The starting design is a 63-residue minibinder with two helices, modelled against an aminoglycoside adenylyltransferase domain-containing protein from Streptomyces.

Target sequence: MSAATGAGGTDGAAGAAGPPVSVRRVLPDLLTAVAPPVGERLIGVWLYGSAVTGSFDRGVSDIDVLIGIEGELDLDTDELAAAHAQILRAHPGFRDRLDLTCAPAAALSGGLLHPLFVVSPGEPPHTVRVAPRWALTRALVRETGLTLAGRPAREALAPADAGEVRLALVDSVAELRRRAPGVRHRGGHAYVVLTACRALRALTAGELADKGEAAAWTAERWPRLRPLLAAALVWRRTQAVRDETPLPAELVPLLGELLDLAAAAAVAEETHSERKHHRGARDR

Starting binder sequence: MTRRRRRRRRRRRRALWFLLQAFQNRVEDYLTGDGDYSEDDLEALLEFADALLREIRRVRRED

This is the structural model for those sequences.
């Protein structure tokens, strides 16, 4: 998941329907670079995130790409990492702004624990195992992804039902709380803050919104969080993934408050769903 | 020509196939638009067409 997922409303975007010029120039080089390691196992290559939703902020927003492959993730991951580096050598303006994930068929179908190859902004290439929270990415790509090669996203990726989305949001909040103490740069703090806002809105109001809309929604309901939310949006816009300046002391308790709100919403959702499920089954 | 050399050549040439699909998808987007087709869609076609030409030339040089 890209830490730099865009805020709403930007100048210079090519329009809501298509990727901006700067992104379009990367895409052929991206396909050229990933084609050899992916080879005949291609299920699809999908562009998603702000580049396709029209909220792309020129100079700041990430390019988010998902590659699906048949079988298991047993490609040479060094070759995939080299492909990522090759793309950035051709397009240095996207340093720390190219988010590339390669997923096996089982992950696209909703399977947990399968390995994913990931290069996220501010992190070295690595492998992670599919956790419940990844269903949010799978759903986003399925619903909004632009197919560059292979099968259309809506055909290749399994839908996520409301239960799976709720579990993903709960898992996302748990992960954010676990990661937050170890975050060392302002881009990472921005990721935690904005992702928490999105989860909080979704768990509280049932609306999965983009991160900018979720931040605005949160600011309206908890105005004391506004300094934290404003800072996070600035850090995201300024590509602060290498800025290791400590979180300002006055924002530390606000981050704690935001994470506590999201956690409370997640606990309430789990308790409500569990009680309702057991009562319904037993009362019949 | 060994089997390993043929496989390596096919892997390198897979870029033509990926780029062709991208071009085709952009053509389909253009043809199925509601009459609200944007200049951006035409520019996307041009970017992939240029990339196809460059890749064909690269393949020629490697042969």
């Amino acid at each position: 998941m890209s830490a730099a997922t865009g805020a709403g409303g930007t100048d210079g975007a090519a329009g809501a329907a298509g990727p901006p010029v700067s992104v379009r120039r990367v895409l052929p080089d991206l396909l050229t670079a990933v084609a050899p390691p992916v080879g005949e196992r291609l299920i699809g290559v999908w562009l998603y995130g702000s580049a396709v939703t029209g909220s792309f902020d020129r100079g700041v927003s990430d390019i988010d790409v998902l590659i699906g492959i048949e079988g298991e993730l047993d490609l040479d991951t060094d070759e995939l990492a080299a492909a990522h580096a090759q793309i950035l050598r051709a397009h240095p303006g996207f340093r720390d702004r190219l988010d590339l994930t390669c997923a096996p068929a089982a992950a696209l179908s909703g399977g947990l624990l399968h390995p994913l190859f990931v290069v996220s902004p501010g992190e070295p290439p690595h492998t992670v195992r599919v956790a419940p929270r990844w269903a949010l990415t799978r759903a986003l790509v399925r619903e909004t992804g632009l197919t560059l090669a292979g099968r259309p996203a809506r055909e290749a990726l399994a839908p996520a039902d409301a239960g799976e989305v709720r579990l993903a949001l709960v898992d996302s909040v748990a992960e954010l709380r676990r990661r937050a103490p170890g975050v060392r740069h302002r881009g990472g703090h921005a990721y935690v803050v904005l992702t928490a806002c999105r989860a909080l809105r979704a768990l509280t109001a049932g609306e999965l919104a983009d991160k900018g809309e979720a931040a605005a929604w949160t600011a309206e309901r908890w105005p004391r969080l506004r300094p934290l939310l404003a800072a996070a949006l600035v850090w995201r816009r300024t590509q602060a993934v290498r800025d290791e300046t400590p979180l300002p002391a006055e924002l530390v308790p606000l981050l704690g408050e935001l994470l506590d709100l999201a956690a409370a919403a997640a606990v309430a959702e789990e308790t409500h769903s569990e009680r309702k499920h057991h009562r319904g089954a037993r009362d019949r | 020509m060994t089997r390993r050399r043929r496989r390596r050549r096919r892997r390198r040439r897979r870029a033509l196939w990926f780029l062709l699909q991208a071009f085709q998808n952009r053509v389909e987007d253009y043809l199925t638009g509601d009459g609200d087709y944007s200049e951006d869609d035409l520019e996307a076609l041009l970017e992939f067409a240029d990339a196809l030409l460059r890749e064909i030339r690269r393949v020629r040089r490697e042969d």

The binder's first helix lies across the target's helical stretch around Leu31, the following loop, and the strand from Leu146 to Ala149. Its second helix meets the target from Arg24 to Pro28. All structures and binding effects here come from computation rather than measurement. Each round mutates the template, meaning the best binder so far, and is compared with it.

## Round 1

What follows from Arg11 to Val, Arg14 to Asn and Asn25 to Leu? Arg11 touches target Pro36 and forms a salt bridge with Glu79. Arg14 meets target Ala35, Gly39 and Glu40, while Asn25 hydrogen-bonds to the target backbone at Thr147 and Leu148.

Prediction: Binding is expected to stay about the same, so the template stands. The new residues still touch target Pro36, Gly39 and Thr147, respectively, but lose the polar bonds. Those bonds may contribute little, or the changes may offset each other.

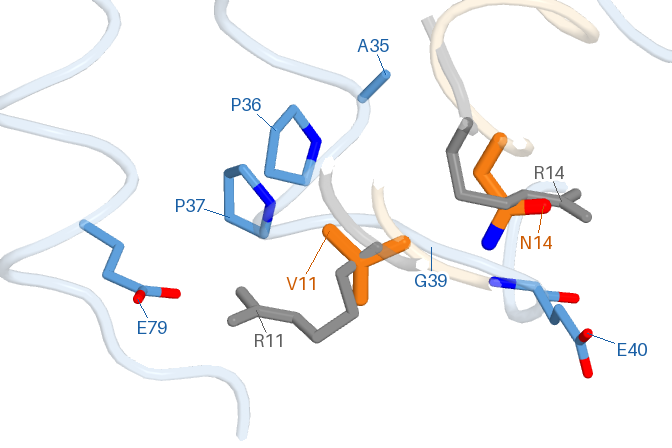
Arg14 to Asn and Arg11 to Val near target Pro36, Gly39 and Glu79, with old side chains gray, new ones orange and target residues blue. Here and below, any dashes link polar atoms that lie close in one sampled model; some don't hold up in repeat predictions, and the text doesn't count them.

## Round 2

Tyr37 has no steady target contact, and Asp40 forms a salt bridge with target Arg24. What do Tyr37 to Arg and Asp40 to Asn do?

Prediction: The pair is predicted to strengthen binding and enters the template. Arg37 also makes no lasting contact, while Asn40 trades the salt bridge for contact with target Ala17. The contacts do not clearly explain the gain.

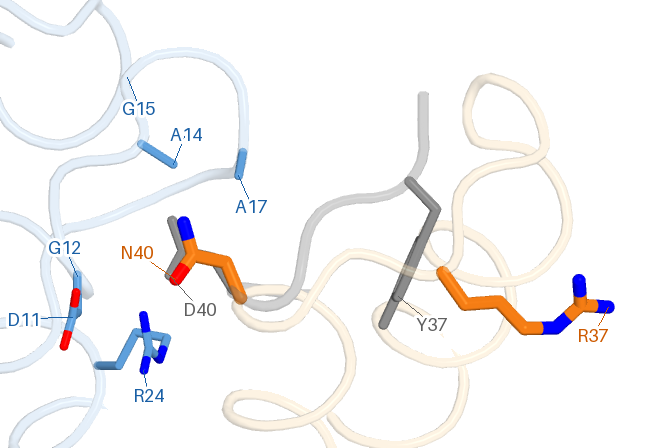
Asp40 to Asn and Tyr37 to Arg, with target Ala17 and Arg24.

## Round 3

How do Arg14 to Asn, Phe18 to His and Phe48 to Tyr fare? Arg14 touches target Ala35, Gly39 and Glu40. Phe18 nestles among target Leu31, Ala35, Val38, Leu42 and Ala149, and Phe48 covers target Leu27, Pro28 and Leu31.

Prediction: This is expected to be a much weaker binder, with no reliable placement on the target. Polar histidine may suit Phe18's hydrophobic surroundings poorly, though its effect is not isolated.

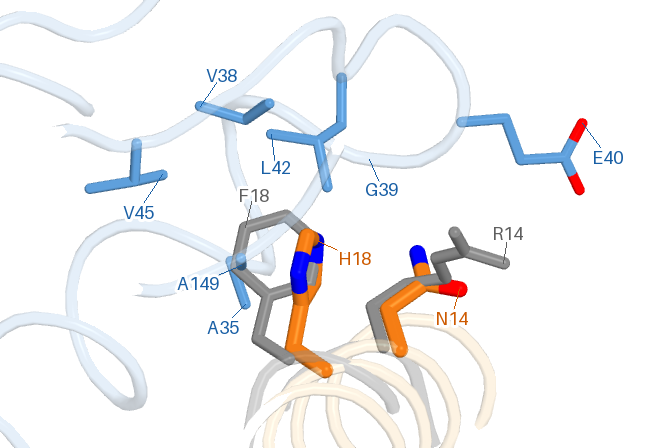
Phe18 to His and Arg14 to Asn, overlaid on the template's pose near target Ala35, Gly39 and Leu42.

## Round 4

Leu19 rests against target Pro28 and Leu31, while Glu55 grazes target Thr32. What happens with Leu19 to Thr and Glu55 to Leu?

Prediction: Together they are predicted to weaken binding sharply, leaving the pose uncertain. Threonine is shorter, more polar and less suited to helices than leucine, so it may cover this nonpolar surface poorly.

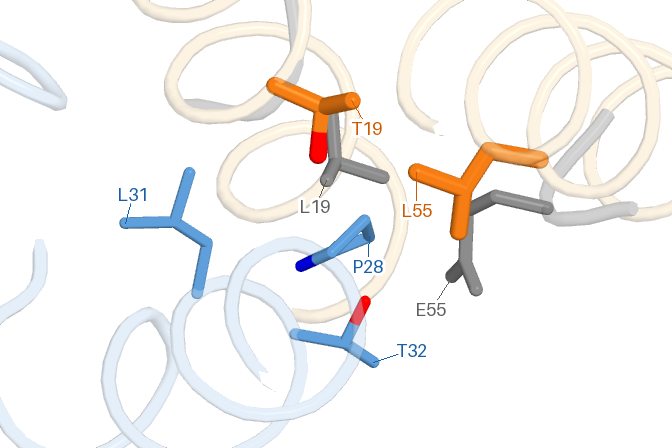
Leu19 to Thr and Glu55 to Leu, with target Pro28, Leu31 and Thr32.

## Round 5

What about Ala22 to Tyr with Arg54 to Ile? Ala22 makes a backbone-to-backbone hydrogen bond with target Leu148, and Arg54 only brushes target Asp29.

Prediction: A much weaker binder is expected. Tyr22 keeps the backbone bond and adds packing against target Leu27, Leu31 and Leu148, while Ile54 has no steady contact. Binder Asn25 loses its hydrogen bonds to the strand. The ring may crowd this close approach, since losing those bonds was tolerated in round 1.

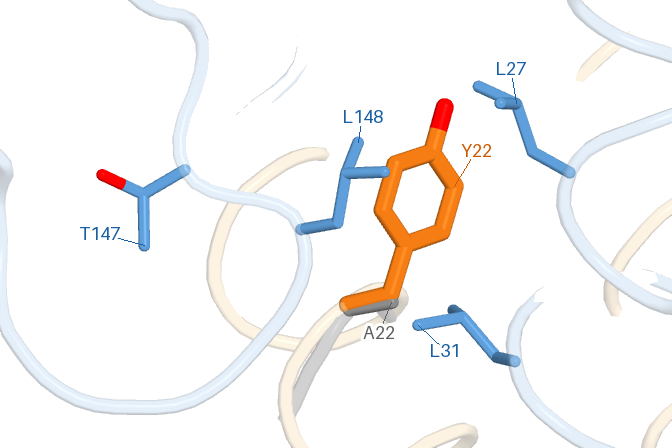
Ala22 to Tyr beside target Leu27, Leu31, Thr147 and Leu148.

## Round 6

Phe18 sits in the target's hydrophobic patch around Leu31 and Leu42, and binder Asp29 scarcely reaches target Leu146. Where do Phe18 to Arg and Asp29 to Gly lead?

Prediction: They are predicted to weaken binding greatly, and no dependable pose emerges. Burying a charge among nonpolar groups is probably costly, and glycine may also loosen the helix.

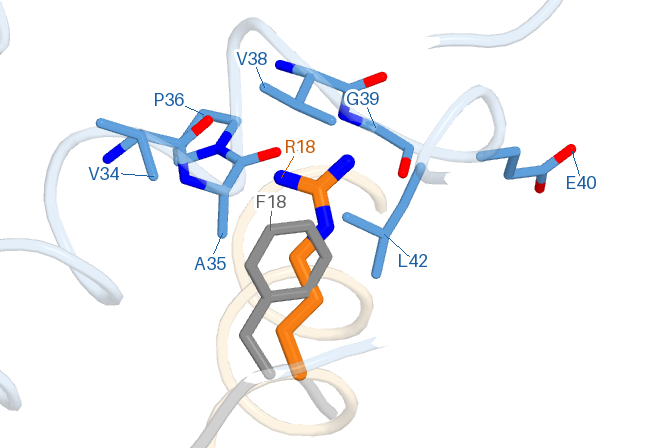
Phe18 to Arg, overlaid on the template's pose near target Ala35, Val38 and Leu42.

## Round 7

What comes of Arg14 to Gln, Ala15 to Ile and Phe18 to His? Arg14 lies along the target loop at Gly39, Ala15 touches target Thr32, and Phe18 occupies the hydrophobic patch.

Prediction: The variant is expected to bind far more weakly, and its position is unresolved. Histidine is again a suspect, although the bulkier Ile15 could also obstruct the fit.

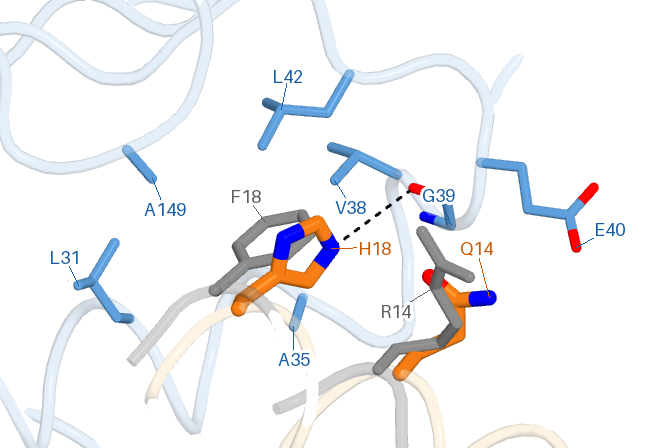
Phe18 to His and Arg14 to Gln, with target Leu31, Ala35, Gly39 and Leu42.

## Round 8

Ala51 lies against target Pro28, and Glu55 lightly touches target Thr32. How does the binder respond to Ala51 to Pro and Glu55 to Lys?

Prediction: Predicted binding weakens severely, with no trustworthy pose. Proline lacks the backbone NH that helical hydrogen bonding needs, so it may distort the second helix.

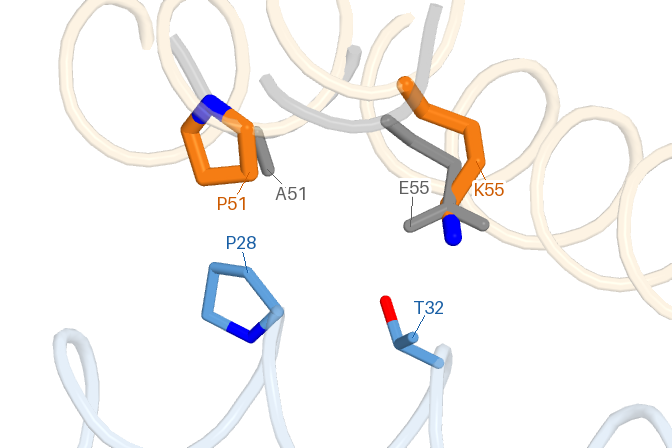
Ala51 to Pro and Glu55 to Lys, with target Pro28 and Thr32.

## Round 9

What is the effect of Ala22 to Gln and Glu47 to Gln? Ala22 bonds through its backbone to target Leu148, and Glu47 forms a salt bridge with target Arg25.

Prediction: Expect a far weaker binder, which the model cannot place with confidence. Glutamine, like tyrosine, may be too large at position 22, but the loss of Glu47's charge could matter too.

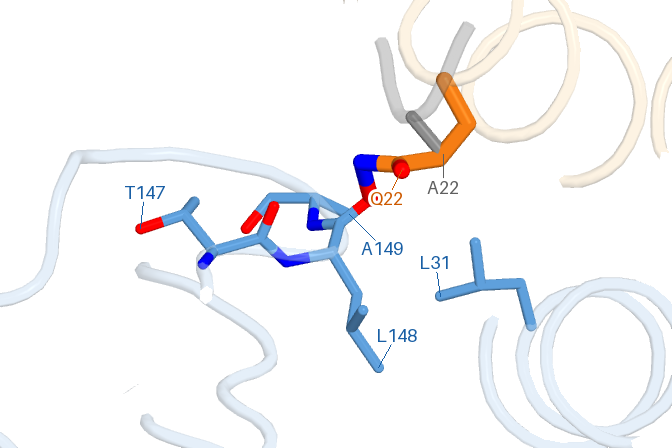
Ala22 to Gln near target Leu31, Thr147, Leu148 and Ala149.

## Round 10

Asn25 hydrogen-bonds to the target strand, and Phe48 covers target Leu27, Pro28 and Leu31. What do Asn25 to Gly and Phe48 to Leu bring?

Prediction: These mutations are predicted to weaken binding substantially, leaving no clear pose. Leucine was tolerated at position 25, so glycine's flexibility or the missing ring at 48 seems likelier to matter than the hydrogen bonds alone.

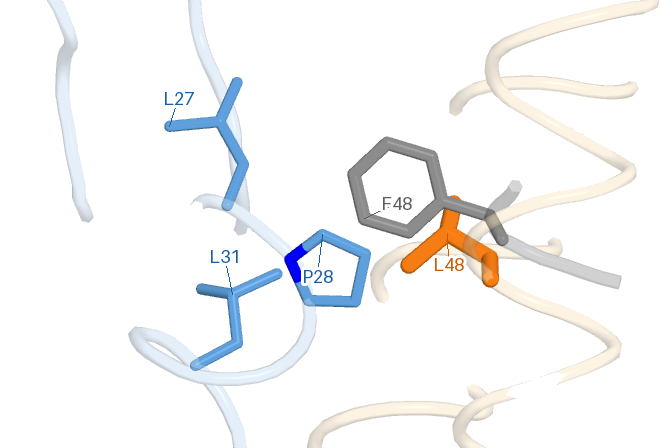
Phe48 to Leu beside target Leu27, Pro28 and Leu31.

## Round 11

How about Phe18 to Met, Phe48 to Tyr and Ala51 to Ser? Phe18 fills the hydrophobic patch, Phe48 spans target Leu27, Pro28 and Leu31, and Ala51 meets target Pro28.

Prediction: This is expected to be a weaker binder. Met18 loses target Val38, Tyr48 loses target Leu27, and Ser51 only skims target Pro28, although Glu47 gains contact with target Arg24. Methionine may preserve the patch's nonpolar packing better than histidine or arginine while filling it less well than phenylalanine.

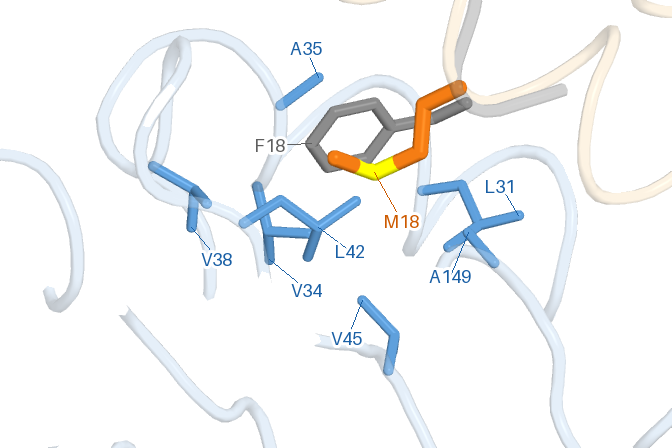
Phe18 to Met among target Leu31, Ala35, Val38, Leu42 and Ala149.

## Round 12

Trp17 has no steady target contact, while Gln21 touches target Ala149 and hydrogen-bonds to the backbone of Gly150. What results from Trp17 to Arg and Gln21 to Met?

Prediction: A stronger binder is expected, and both mutations are carried forward. Met21 gives up the hydrogen bond but packs against target Leu42 and Ala149, plausibly extending the hydrophobic interface. Arg17 brushes target Gly39 and Glu40. Nearby, Phe18 gains target Val34, and Arg14 shifts from target Glu40 to Pro36.

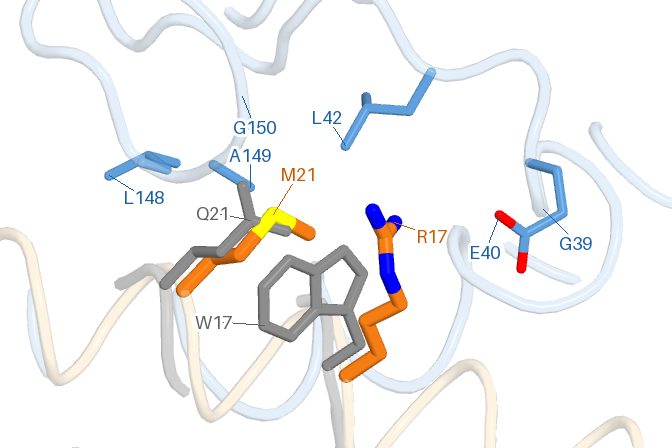
Gln21 to Met and Trp17 to Arg, with target Glu40, Leu42, Ala149 and Gly150.

## Round 13

What happens with Arg14 to Lys, Asn40 to Ala and Phe48 to Tyr? Arg14 touches target Ala35, Pro36 and Gly39, hydrogen-bonding to Pro36's backbone. Asn40 meets target Ala17, and Phe48 covers target Leu27, Pro28 and Leu31.

Prediction: The trio is predicted to strengthen binding and joins the template. Lys14 keeps packing on target Ala35 and Pro36, Ala40 on Ala17, and Tyr48 on Pro28 and Leu31. None gains a partner, so the contacts leave the improvement unexplained. Tyr48's presence here suggests that its companions caused the losses in rounds 3 and 11.

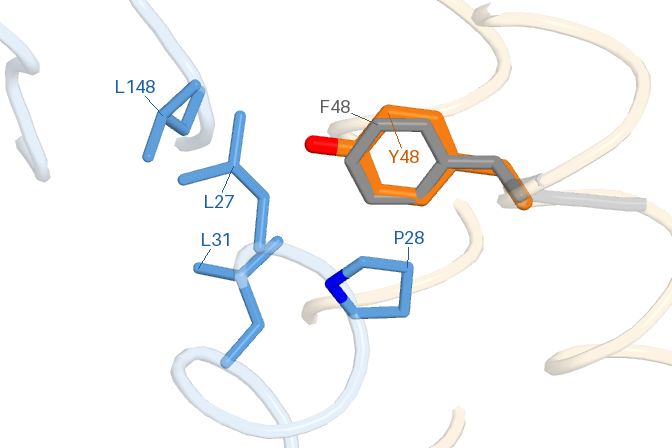
Phe48 to Tyr near target Leu27, Pro28, Leu31 and Leu148.

## Round 14

Phe18 touches target Leu31, Val34, Ala35, Val38 and Leu42. Asn25 bonds to the backbone of target Leu148, and Ala40 meets target Ala17. What follows from Phe18 to Arg, Asn25 to Tyr and Ala40 to Glu?

Prediction: Binding is expected to be much weaker, with no credible pose. Arginine again puts charge into the hydrophobic patch, a likely cause, though the other mutations may contribute.

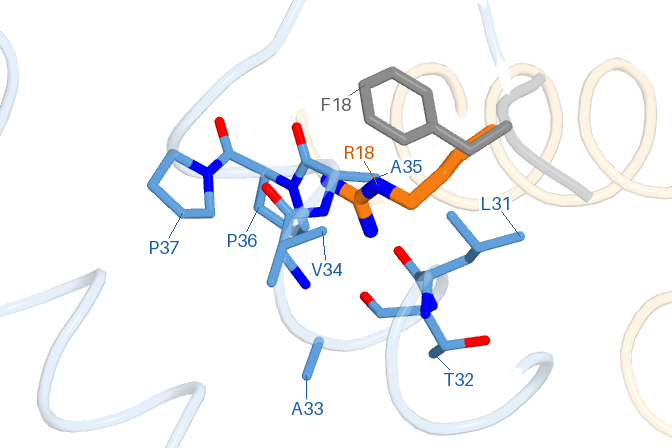
Phe18 to Arg, overlaid on the template's pose near target Leu31, Val34 and Ala35.

## What this target wants

The best design comes from round 13 and carries Arg14 to Lys, Trp17 to Arg, Gln21 to Met, Tyr37 to Arg, Asp40 to Ala and Phe48 to Tyr. It is expected to be a much stronger binder than the start, and its modelled interface is confident.

Final binder sequence: MTRRRRRRRRRRRKALRFLLMAFQNRVEDYLTGDGDRSEADLEALLEYADALLREIRRVRRED

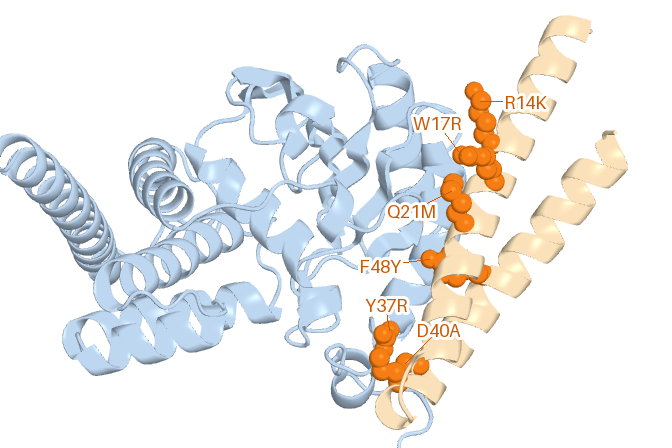
The final complex, with the target pale blue, the binder pale orange and side chains that differ from the start as orange spheres.

Because mutations always came in groups, preferences at single positions are inferences. The predictions favor a hydrophobic center on the binder: Phe18 in the target patch around Leu31 and Leu42, Met21 against target Leu42 and Ala149, and Leu19 and an aromatic ring at 48 against target Pro28. They favor small alanines at 15, 22 and 51, where the binder comes close to the target.

At the rim, the favored design pairs Arg11 with target Glu79 and Glu47 with target Arg25, while Asn25 and Arg26 hydrogen-bond to the target strand. Polar contacts at 11, 14, 21, 25 and 40 appear replaceable. The predictions argue against polar or charged residues at 18, a short polar one at 19, bulk at 22, and proline or glycine within the helices.